# Fitting an antibody around an arginine of an antirestriction protein

An arginine projects from a short loop between helices of our target, an antirestriction protein from Gammaproteobacteria. The binder is an antibody Fv whose heavy and light chains meet around this side chain.

Target sequence: MMNNAAQIETAVTANQIPTTSRINALPRHFGRHMMAVETVVFAYMRELVEAYQGGYWEFYDLSNGGFYMAPTGTQELRVSVSGNYFDGDMSPDAAGIVACLFAYGYLANSTGAAALSRHFHWLRDYALDHPEAGKILAAID

Starting Fv: VH: QVQLQESGPGLVKPSQTLSLTCSFSGFSLASENMEAGWIRQPSGKGLEWLAHILGDDEKYYNPSLKSRLTISKDTSKNQVSLKITSVTAADTAVYFCAHMDWGIPGNQYWGQGTLVTVSS VL: DIQMTQSTSSLSASVGDRVTITCRASQSVLGSLNWYQQKPGKAVKLLIYYASRLESGVPSRFSGSGSGTDYTLTISSLQQEDFATYFCQQTFSSDFTFGQGTKLEIK

Structure prediction before any mutation:
């Protein structure tokens, strides 16, 4: 069976980082860029979601080495990315993934840090199998 | 107690390779959060960053000097090394190593510096 | 490359004075900026990181502020041991550039 190796690939999973471990999550993943990442993620969230008013965010480790953060809650958020002709509703989890992908892409280019490029690709790989993959990929396209 | 100590040749002839070693105590270079690097200061002049290396072995070099620089680490000896090829008098400076551990934000340590003179 | 400019190369001041040293980046560094103190024959000492955060063991008379491209180091009441050269450094990009330094001298 020539395709068996492709059928055994494990999907990327997300594990929520416990409150007691959150303080070390950004330094562990981003080092000296930890505050820039947080700043730019929140800036993208405010830009893309007009109704966004702040709130608590959950942090997630990905099984491939990646990381993302997203607002808590279940009420869908209206996300608008005019440059990609995207305007639609998605979960707070999906919106957070979109904001992180934009932030990692921006910072990889502006800092030159390879870690930011790796995080972009790790998170994009997770997004491919996300329940809202169609919306996420359309928003970042 | 983090301490850094530079070791170098003191005098190097033009066109030779300058080799520097920084020995670390009080932490492990195997930490994923570590960052260590080299800075130099010619007499009476400012600080010039040369290179740095991360715990995962990712390396960054000053673009104007990149072709002449090699940074490496030896975690078993707890040392970071720098080589500068084809030296000239312009490479005469005090050379410092420095460390930051992002697992403990705000902690950064410098060695006392070692003078290297490039002269015939 | 991000260039860091300290427009003042030398300042004279007296013990007890409030001193401000400025640093400008050629583009935004998003607060990824450090301040250092250097005395002749002594190790370089980190004072401020992330523009405004005080390094452990540094006296509270030192403070940093600024955002984007414009940053300042302030010494609220100058002490005898504070006469030194002060450098800013950006750590936003991978090529960690320093300002030229500002020498603080006794008036």
């Amino acid at each position: 069976m020539m395709n068996n190796a492709a059928q055994i690939e494990t999907a990327v999973t997300a594990n929520q980082i416990p409150t007691t471990s959150r303080i070390n999550a950004l330094p562990r993943h981003f080092g000296r860029h930890m505050m820039a990442v947080e700043t730019v993620v929140f800036a993208y969230m405010r830009e893309l979601v007009e109704a966004y008013q702040g709130g608590y965010w959950e942090f997630y480790d990905l099984s491939n080495g990646g990381f993302y953060m997203a607002p808590t809650g279940t009420q869908e958020l209206r996300v608008s990315v005019s440059g990609n002709y995207f305007d639609g509703d998605m979960s707070p989890d999906a919106a957070g993934i979109v904001a992180c992908l934009f932030a990692y892409g921006y910072l990889a280019n502006s800092t030159g840090a390879a870690a930011l490029s790796r995080h972009f690709h790790w998170l994009r790989d997770y997004a491919l199998d996300h329940p809202e993959a169609g919306k996420i990929l359309a928003a970042i396209d | 107690q983090v301490q850094l100590q530079e070791s170098g040749p003191g005098l190097v002839k033009p066109s030779q390779t300058l080799s520097l070693t920084c020995s670390f105590s009080g932490f492990s270079l195997a930490s994923e959060n570590m960052e260590a690097g080299w800075i130099r200061q010619p007499s009476g002049k400012g600080l010039e960053w040369l290179a740095h290396i991360l715990g995962d072995d990712e390396k960054y070099y000053n673009p104007s000097l990149k072709s002449r620089l090699t940074i490496s680490k030896d975690t078993s000896k707890n040392q970071v090394s720098l080589k500068i090829t084809s030296v000239t008098a312009a490479d005469t400076a005090v050379y410092f190593c420095a460390h930051m551990d992002w697992g403990i934000p705000g902690n950064q340590y410098w060695g006392q510096g070692t003078l290297v003179t490039v002269s015939s | 490359d991000i260039q860091m400019t300290q427009s003042t190369s030398s300042l004279s001041a007296s013990v007890g004075d409030r001193v401000t040293i400025t640093c400008r980046a050629s583009q935004s560094v998003l607060g990824s900026l450090n301040w250092y103190q250097q005395k002749p024959g002594k190790a370089v000492k980190l004072l401020i990181y992330y523009a405004s955060r005080l390094e452990s063991g540094v006296p509270s008379r030192f403070s940093g502020s600024g955002s984007g491209t414009d940053y300042t180091l302030t010494i609220s009441s100058l002490q005898q041991e504070d006469f030194a050269t002060y450098f800013c450094q950006q750590t936003f990009s991978s090529d960690f550039t320093f300002g030229q330094g500002t020498k603080l001298e006794i008036k």

The structures and binding effects described here may be plausible, but all are computed and none is measured. Numbering is sequential along each chain.

At the start, target R32 forms a salt bridge with heavy-chain E35 and lies against heavy-chain W102 and light-chain F96. The light chain also reaches target M34, M35 and a helical patch of L107, S110 and T111, while CDR-H2 meets target A113, A114 and R118. Each mutant is compared with the parent sequence, meaning the best design so far.

## 1. Heavy-chain E35R

With heavy-chain E35R, the Fv is expected to be a far weaker binder. The CDR-H1 glutamate pairs with target R32, whereas the mutant cannot be placed reliably on the target. Setting one positive charge against another is the likely problem.

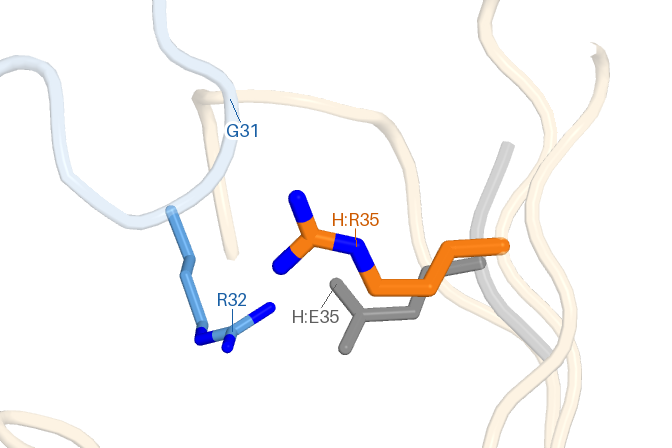
Heavy-chain E35R is overlaid on the parent pose near target G31 and R32, with the old side chain gray, the new one orange and target residues blue. Each close-up shows one of several predicted models, with close polar atoms joined by dashes; the discussion ignores those that don't recur across predictions.

## 2. Heavy-chain G103Y and light-chain S32Y

Together, heavy-chain G103Y and light-chain S32Y are expected to give a stronger binder. In CDR-H3, a glycine that grazes target N24 becomes a ring resting on target P27. In CDR-L1, the serine has no lasting contact, but the tyrosine lies against target R32, H33 and A36 and hydrogen-bonds to the backbone there. Both rings plausibly fill unused space, and both replacements enter the parent sequence.

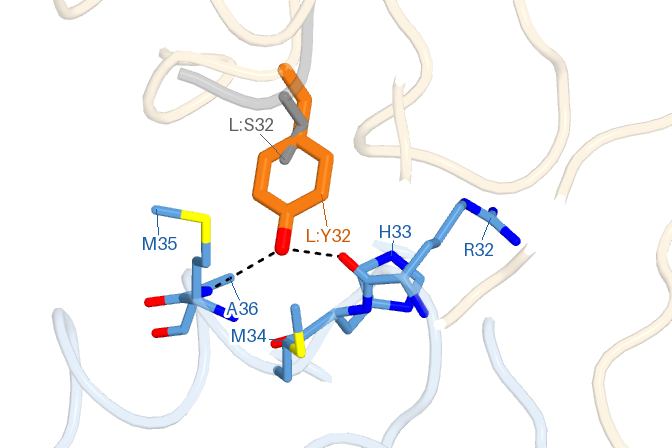
Light-chain S32Y is shown with target R32 through A36.

## 3. Light-chain D95Y

The light-chain D95Y mutant is expected to be a stronger binder and becomes the parent sequence. The CDR-L3 aspartate makes no consistent contact, and the tyrosine only brushes target G112, so the contacts leave the gain largely unexplained.

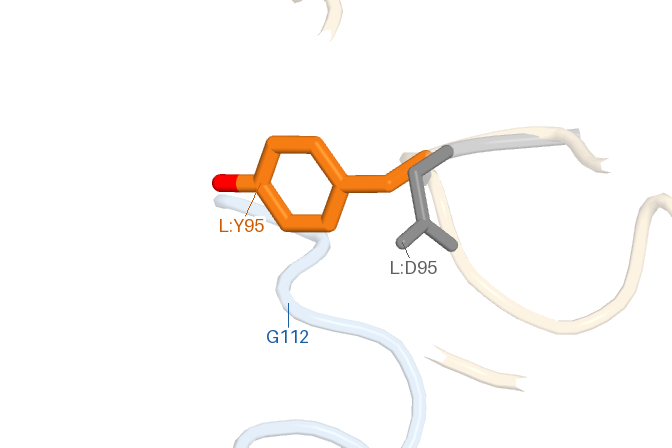
Light-chain D95Y is shown beside target G112.

## 4. Heavy-chain E35A

Heavy-chain E35A is expected to make a weaker binder. Alanine loses both the salt bridge and the packing against target R32. Heavy-chain W102 gains a backbone hydrogen bond to that arginine but leaves target P27, which apparently does not compensate for the missing charge partner.

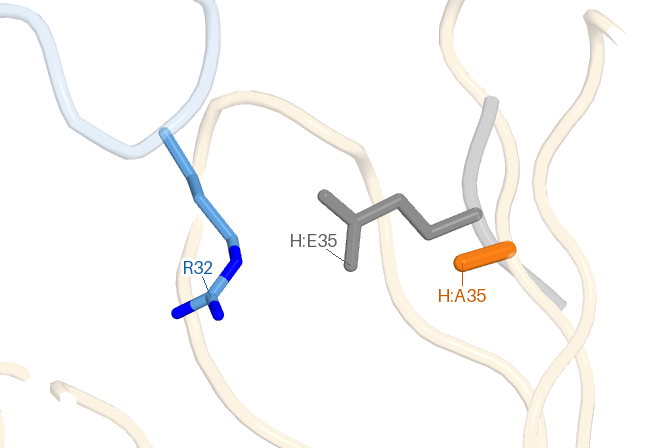
Heavy-chain E35A is shown with target R32.

## 5. Heavy-chain W102F and light-chain Y32I

Combining heavy-chain W102F with light-chain Y32I leaves expected binding about the same, and neither is kept. The smaller CDR-H3 ring retains target G31 but loses P27 and R32. Isoleucine gives up the tyrosine's hydrogen bonds and just reaches target A36. New packing, by heavy-chain Y103 on target M34 and heavy-chain P105 on target R32, may offset these losses.

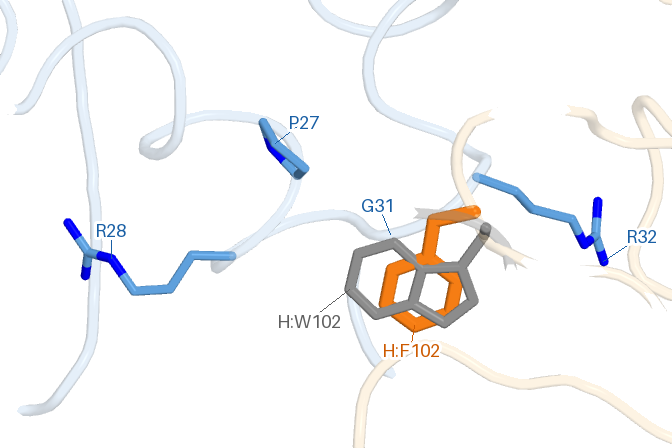
Heavy-chain W102F appears with target P27, R28, G31 and R32.

## 6. Light-chain Y32N

Light-chain Y32N is expected to yield a weaker binder. Asparagine only skims target R32 and A36, without the tyrosine's packing or backbone hydrogen bonds. Since isoleucine is tolerated in mutant 5, nonpolar bulk may matter more here than a polar group, although that mutant carries a second replacement.

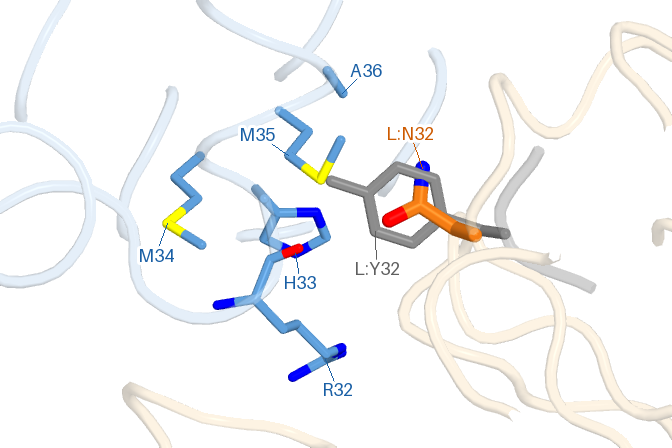
Light-chain Y32N appears with target R32 through A36.

## 7. Heavy-chain W102Y and light-chain Y32S

The mutant carrying heavy-chain W102Y and light-chain Y32S is expected to be a weaker binder. The new tyrosine stays engaged, lying against target F30, G31 and R32, while the serine falls out of contact. Losing the light-chain ring is the likelier cause, given mutant 6, but the effects are not separated.

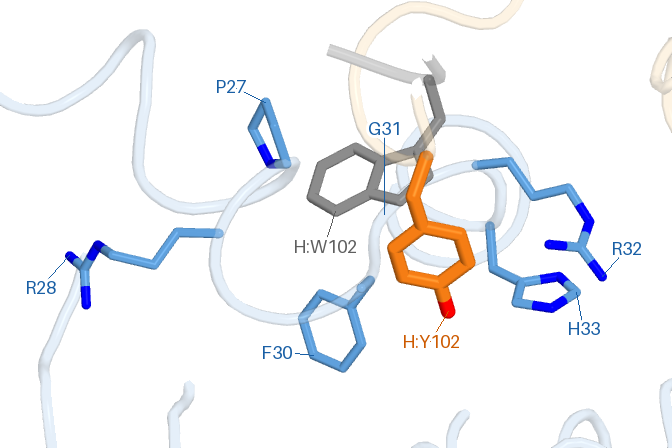
Heavy-chain W102Y is drawn among target P27, R28 and F30 through H33.

## 8. Light-chain Y32R and F96Y

With light-chain Y32R and F96Y, a much weaker binder is expected. Both original rings rest against target R32, and no dependable arrangement emerges for the mutant. The added positive charge may repel that arginine, or the new CDR-L3 hydroxyl may crowd it.

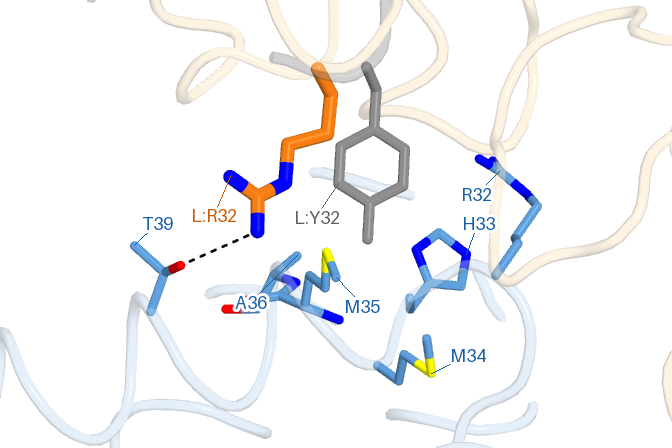
Light-chain Y32R is drawn with target R32 through A36 and T39.

## 9. Heavy-chain Y60A

Heavy-chain Y60A is expected to bind about as well as the parent sequence and is not adopted. Removing this CDR-H2 ring costs packing on target A113 and a hydrogen bond to the backbone of target A114. Heavy-chain D56 also loses its salt bridge to target R118. Either these contacts contribute little, or new packing on target M34, M35 and T111 balances them.

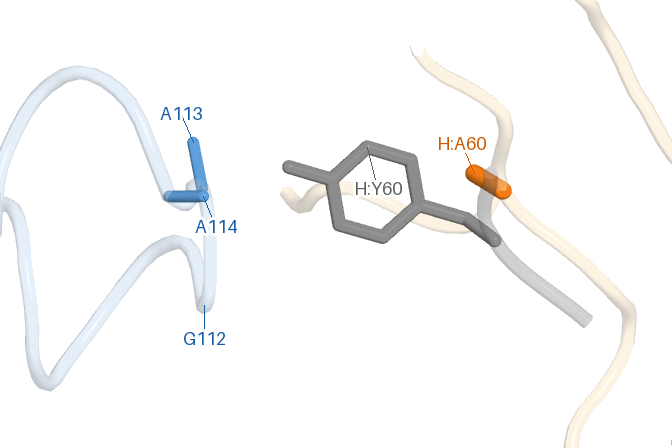
Heavy-chain Y60A is shown near target G112, A113 and A114.

## 10. Heavy-chain E35W

Heavy-chain E35W is expected to produce a far weaker binder. Tryptophan still touches target R32 but cannot form the salt bridge, and heavy-chain W102 loses its packing on that arginine. The penalty exceeds alanine's, suggesting that crowding adds to the cost of losing the charge.

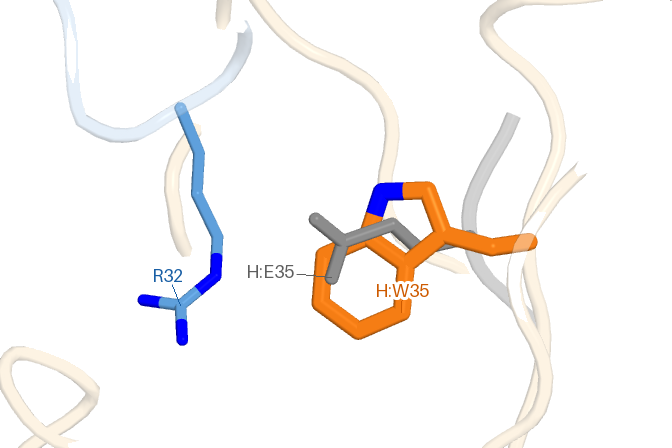
Heavy-chain E35W appears beside target R32.

## 11. Heavy-chain M100Q and light-chain F92W

When heavy-chain M100Q accompanies light-chain F92W, the Fv is expected to be a weaker binder. In CDR-H3, methionine sits against target R32, which glutamine hardly reaches. In CDR-L3, tryptophan adds target A36 and Y106 to the phenylalanine's packing, but the backbone hydrogen bond to target H33 disappears. Either replacement could be responsible.

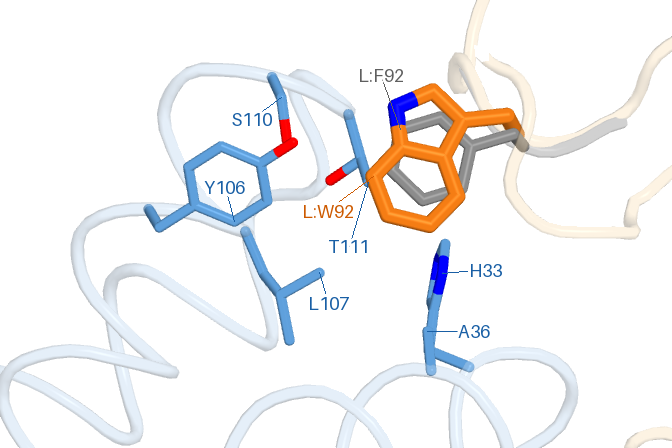
Light-chain F92W is shown with target H33, A36, Y106, L107, S110 and T111.

## 12. Heavy-chain D56N

Heavy-chain D56N is expected to give a stronger binder and joins the parent sequence. This CDR-H2 position trades its salt bridge with target R118 for a glancing contact, which does not explain the gain. The benefit may arise elsewhere: heavy-chain Y103 now meets target M34, heavy-chain P105 meets target R32, and light-chain S94 hydrogen-bonds to the backbone of target A113. Heavy-chain E58 still supplies a charge partner for target R118.

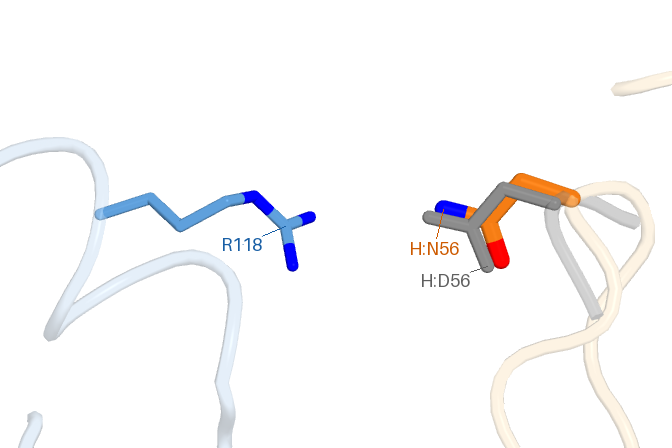
Heavy-chain D56N is drawn beside target R118.

## 13. Light-chain Y50F

After light-chain Y50F, expected binding is essentially unchanged, so the tyrosine stays. Either ring at this CDR-L2 position rests on target M35, suggesting that the hydroxyl adds little.

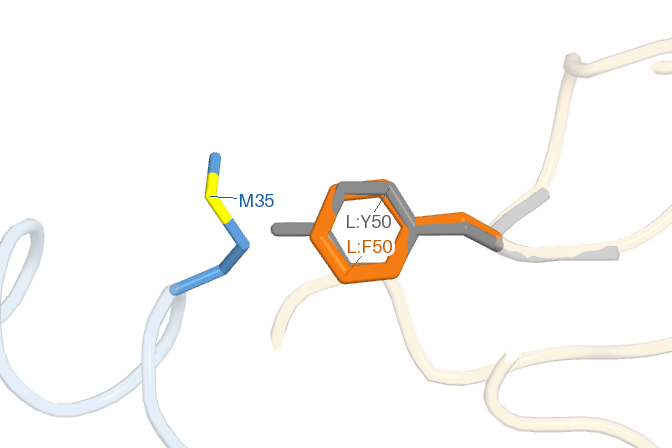
Light-chain Y50F is shown with target M35.

## 14. Heavy-chain P105V

The heavy-chain P105V mutant is expected to be a comparable binder and is not carried forward. Proline and valine both lean on target R32 from CDR-H3, so either compact nonpolar side chain seems adequate.

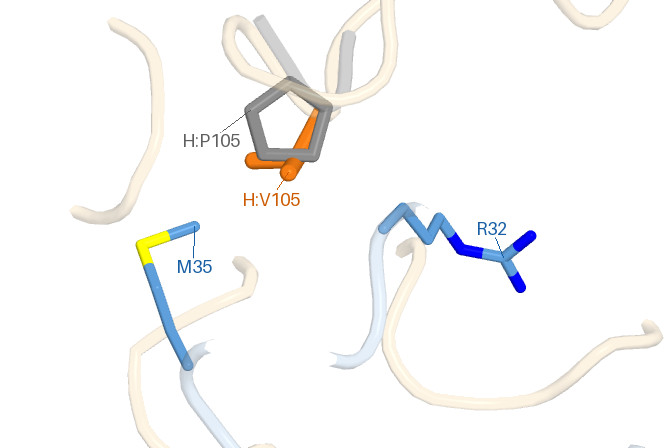
Heavy-chain P105V appears with target R32 and M35.

## 15. Light-chain Y50W

From light-chain Y50W, a weaker binder is expected. Tryptophan covers target M34 as well as M35, but heavy-chain E35 and P105 lose their packing on target R32, and light-chain S94 loses its hydrogen bond to target A113. Because phenylalanine is tolerated, the larger ring probably disturbs the fit elsewhere.

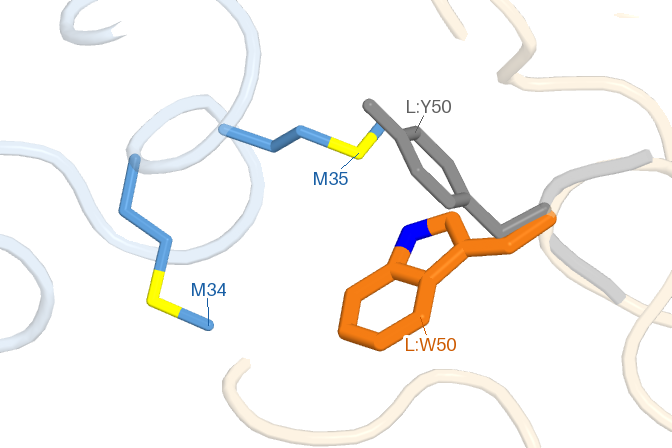
Light-chain Y50W is drawn with target M34 and M35.

## 16. Light-chain L30K

Light-chain L30K is expected to bind much like the parent sequence and is not retained. The CDR-L1 leucine lightly contacts target A36, V40 and L107, whereas lysine settles against target Y106. Elsewhere, heavy-chain W102 exchanges target R32 for R28, and heavy-chain Y60 loses its packing on target A113. The changes appear to cancel.

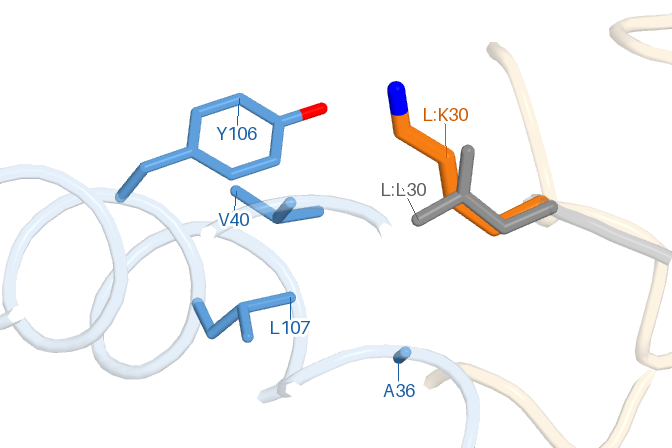
Light-chain L30K is shown among target A36, V40, Y106 and L107.

## The resulting design

The best design overall is mutant 12, which carries heavy-chain D56N and G103Y with light-chain S32Y and D95Y. It is expected to be a far stronger binder than the starting Fv, and its interface is modelled with confidence.

Final Fv: VH: QVQLQESGPGLVKPSQTLSLTCSFSGFSLASENMEAGWIRQPSGKGLEWLAHILGNDEKYYNPSLKSRLTISKDTSKNQVSLKITSVTAADTAVYFCAHMDWYIPGNQYWGQGTLVTVSS VL: DIQMTQSTSSLSASVGDRVTITCRASQSVLGYLNWYQQKPGKAVKLLIYYASRLESGVPSRFSGSGSGTDYTLTISSLQQEDFATYFCQQTFSSYFTFGQGTKLEIK

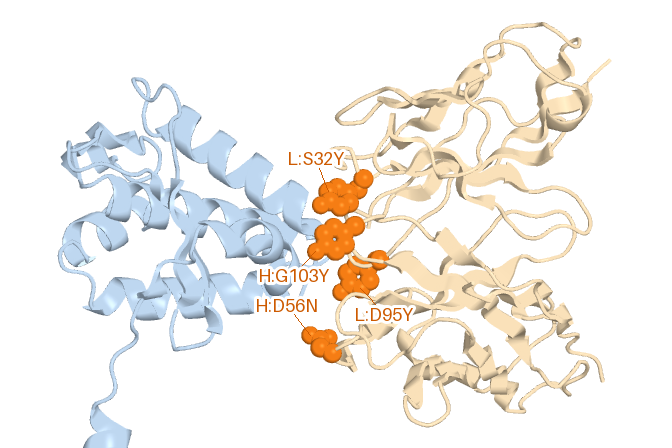
The whole final complex shows the target in pale blue, the binder in pale orange and the side chains that differ from the start as orange spheres.

## What this target wants from a binder

The predictions favor a pocket for target R32, with glutamate at heavy-chain 35 supplying the opposite charge and largely nonpolar walls formed by heavy-chain W102 and P105 and light-chain Y32 and F96. They favor tyrosine at light-chain 32, where it offers both packing and hydrogen bonds to the target backbone. Tyrosine at heavy-chain 103 covers target P27 and M34, although its contribution is never isolated.

Around the pocket, the preferred design has a single aromatic ring at light-chain 50 against target M35, light-chain F92 and S94 near target T111, and heavy-chain E58 paired with target R118. Asparagine at heavy-chain 56 and tyrosine at light-chain 95 are also favored, for less obvious reasons. Heavy-chain 60 and light-chain 30 tolerate the replacements tried.

The predictions argue against removing the acid at heavy-chain 35, especially for a bulky or positive residue. They also disfavor small polar residues, and possibly arginine, at light-chain 32, as well as tryptophan at light-chain 50, whose extra contact appears to come at the expense of the fit around target R32.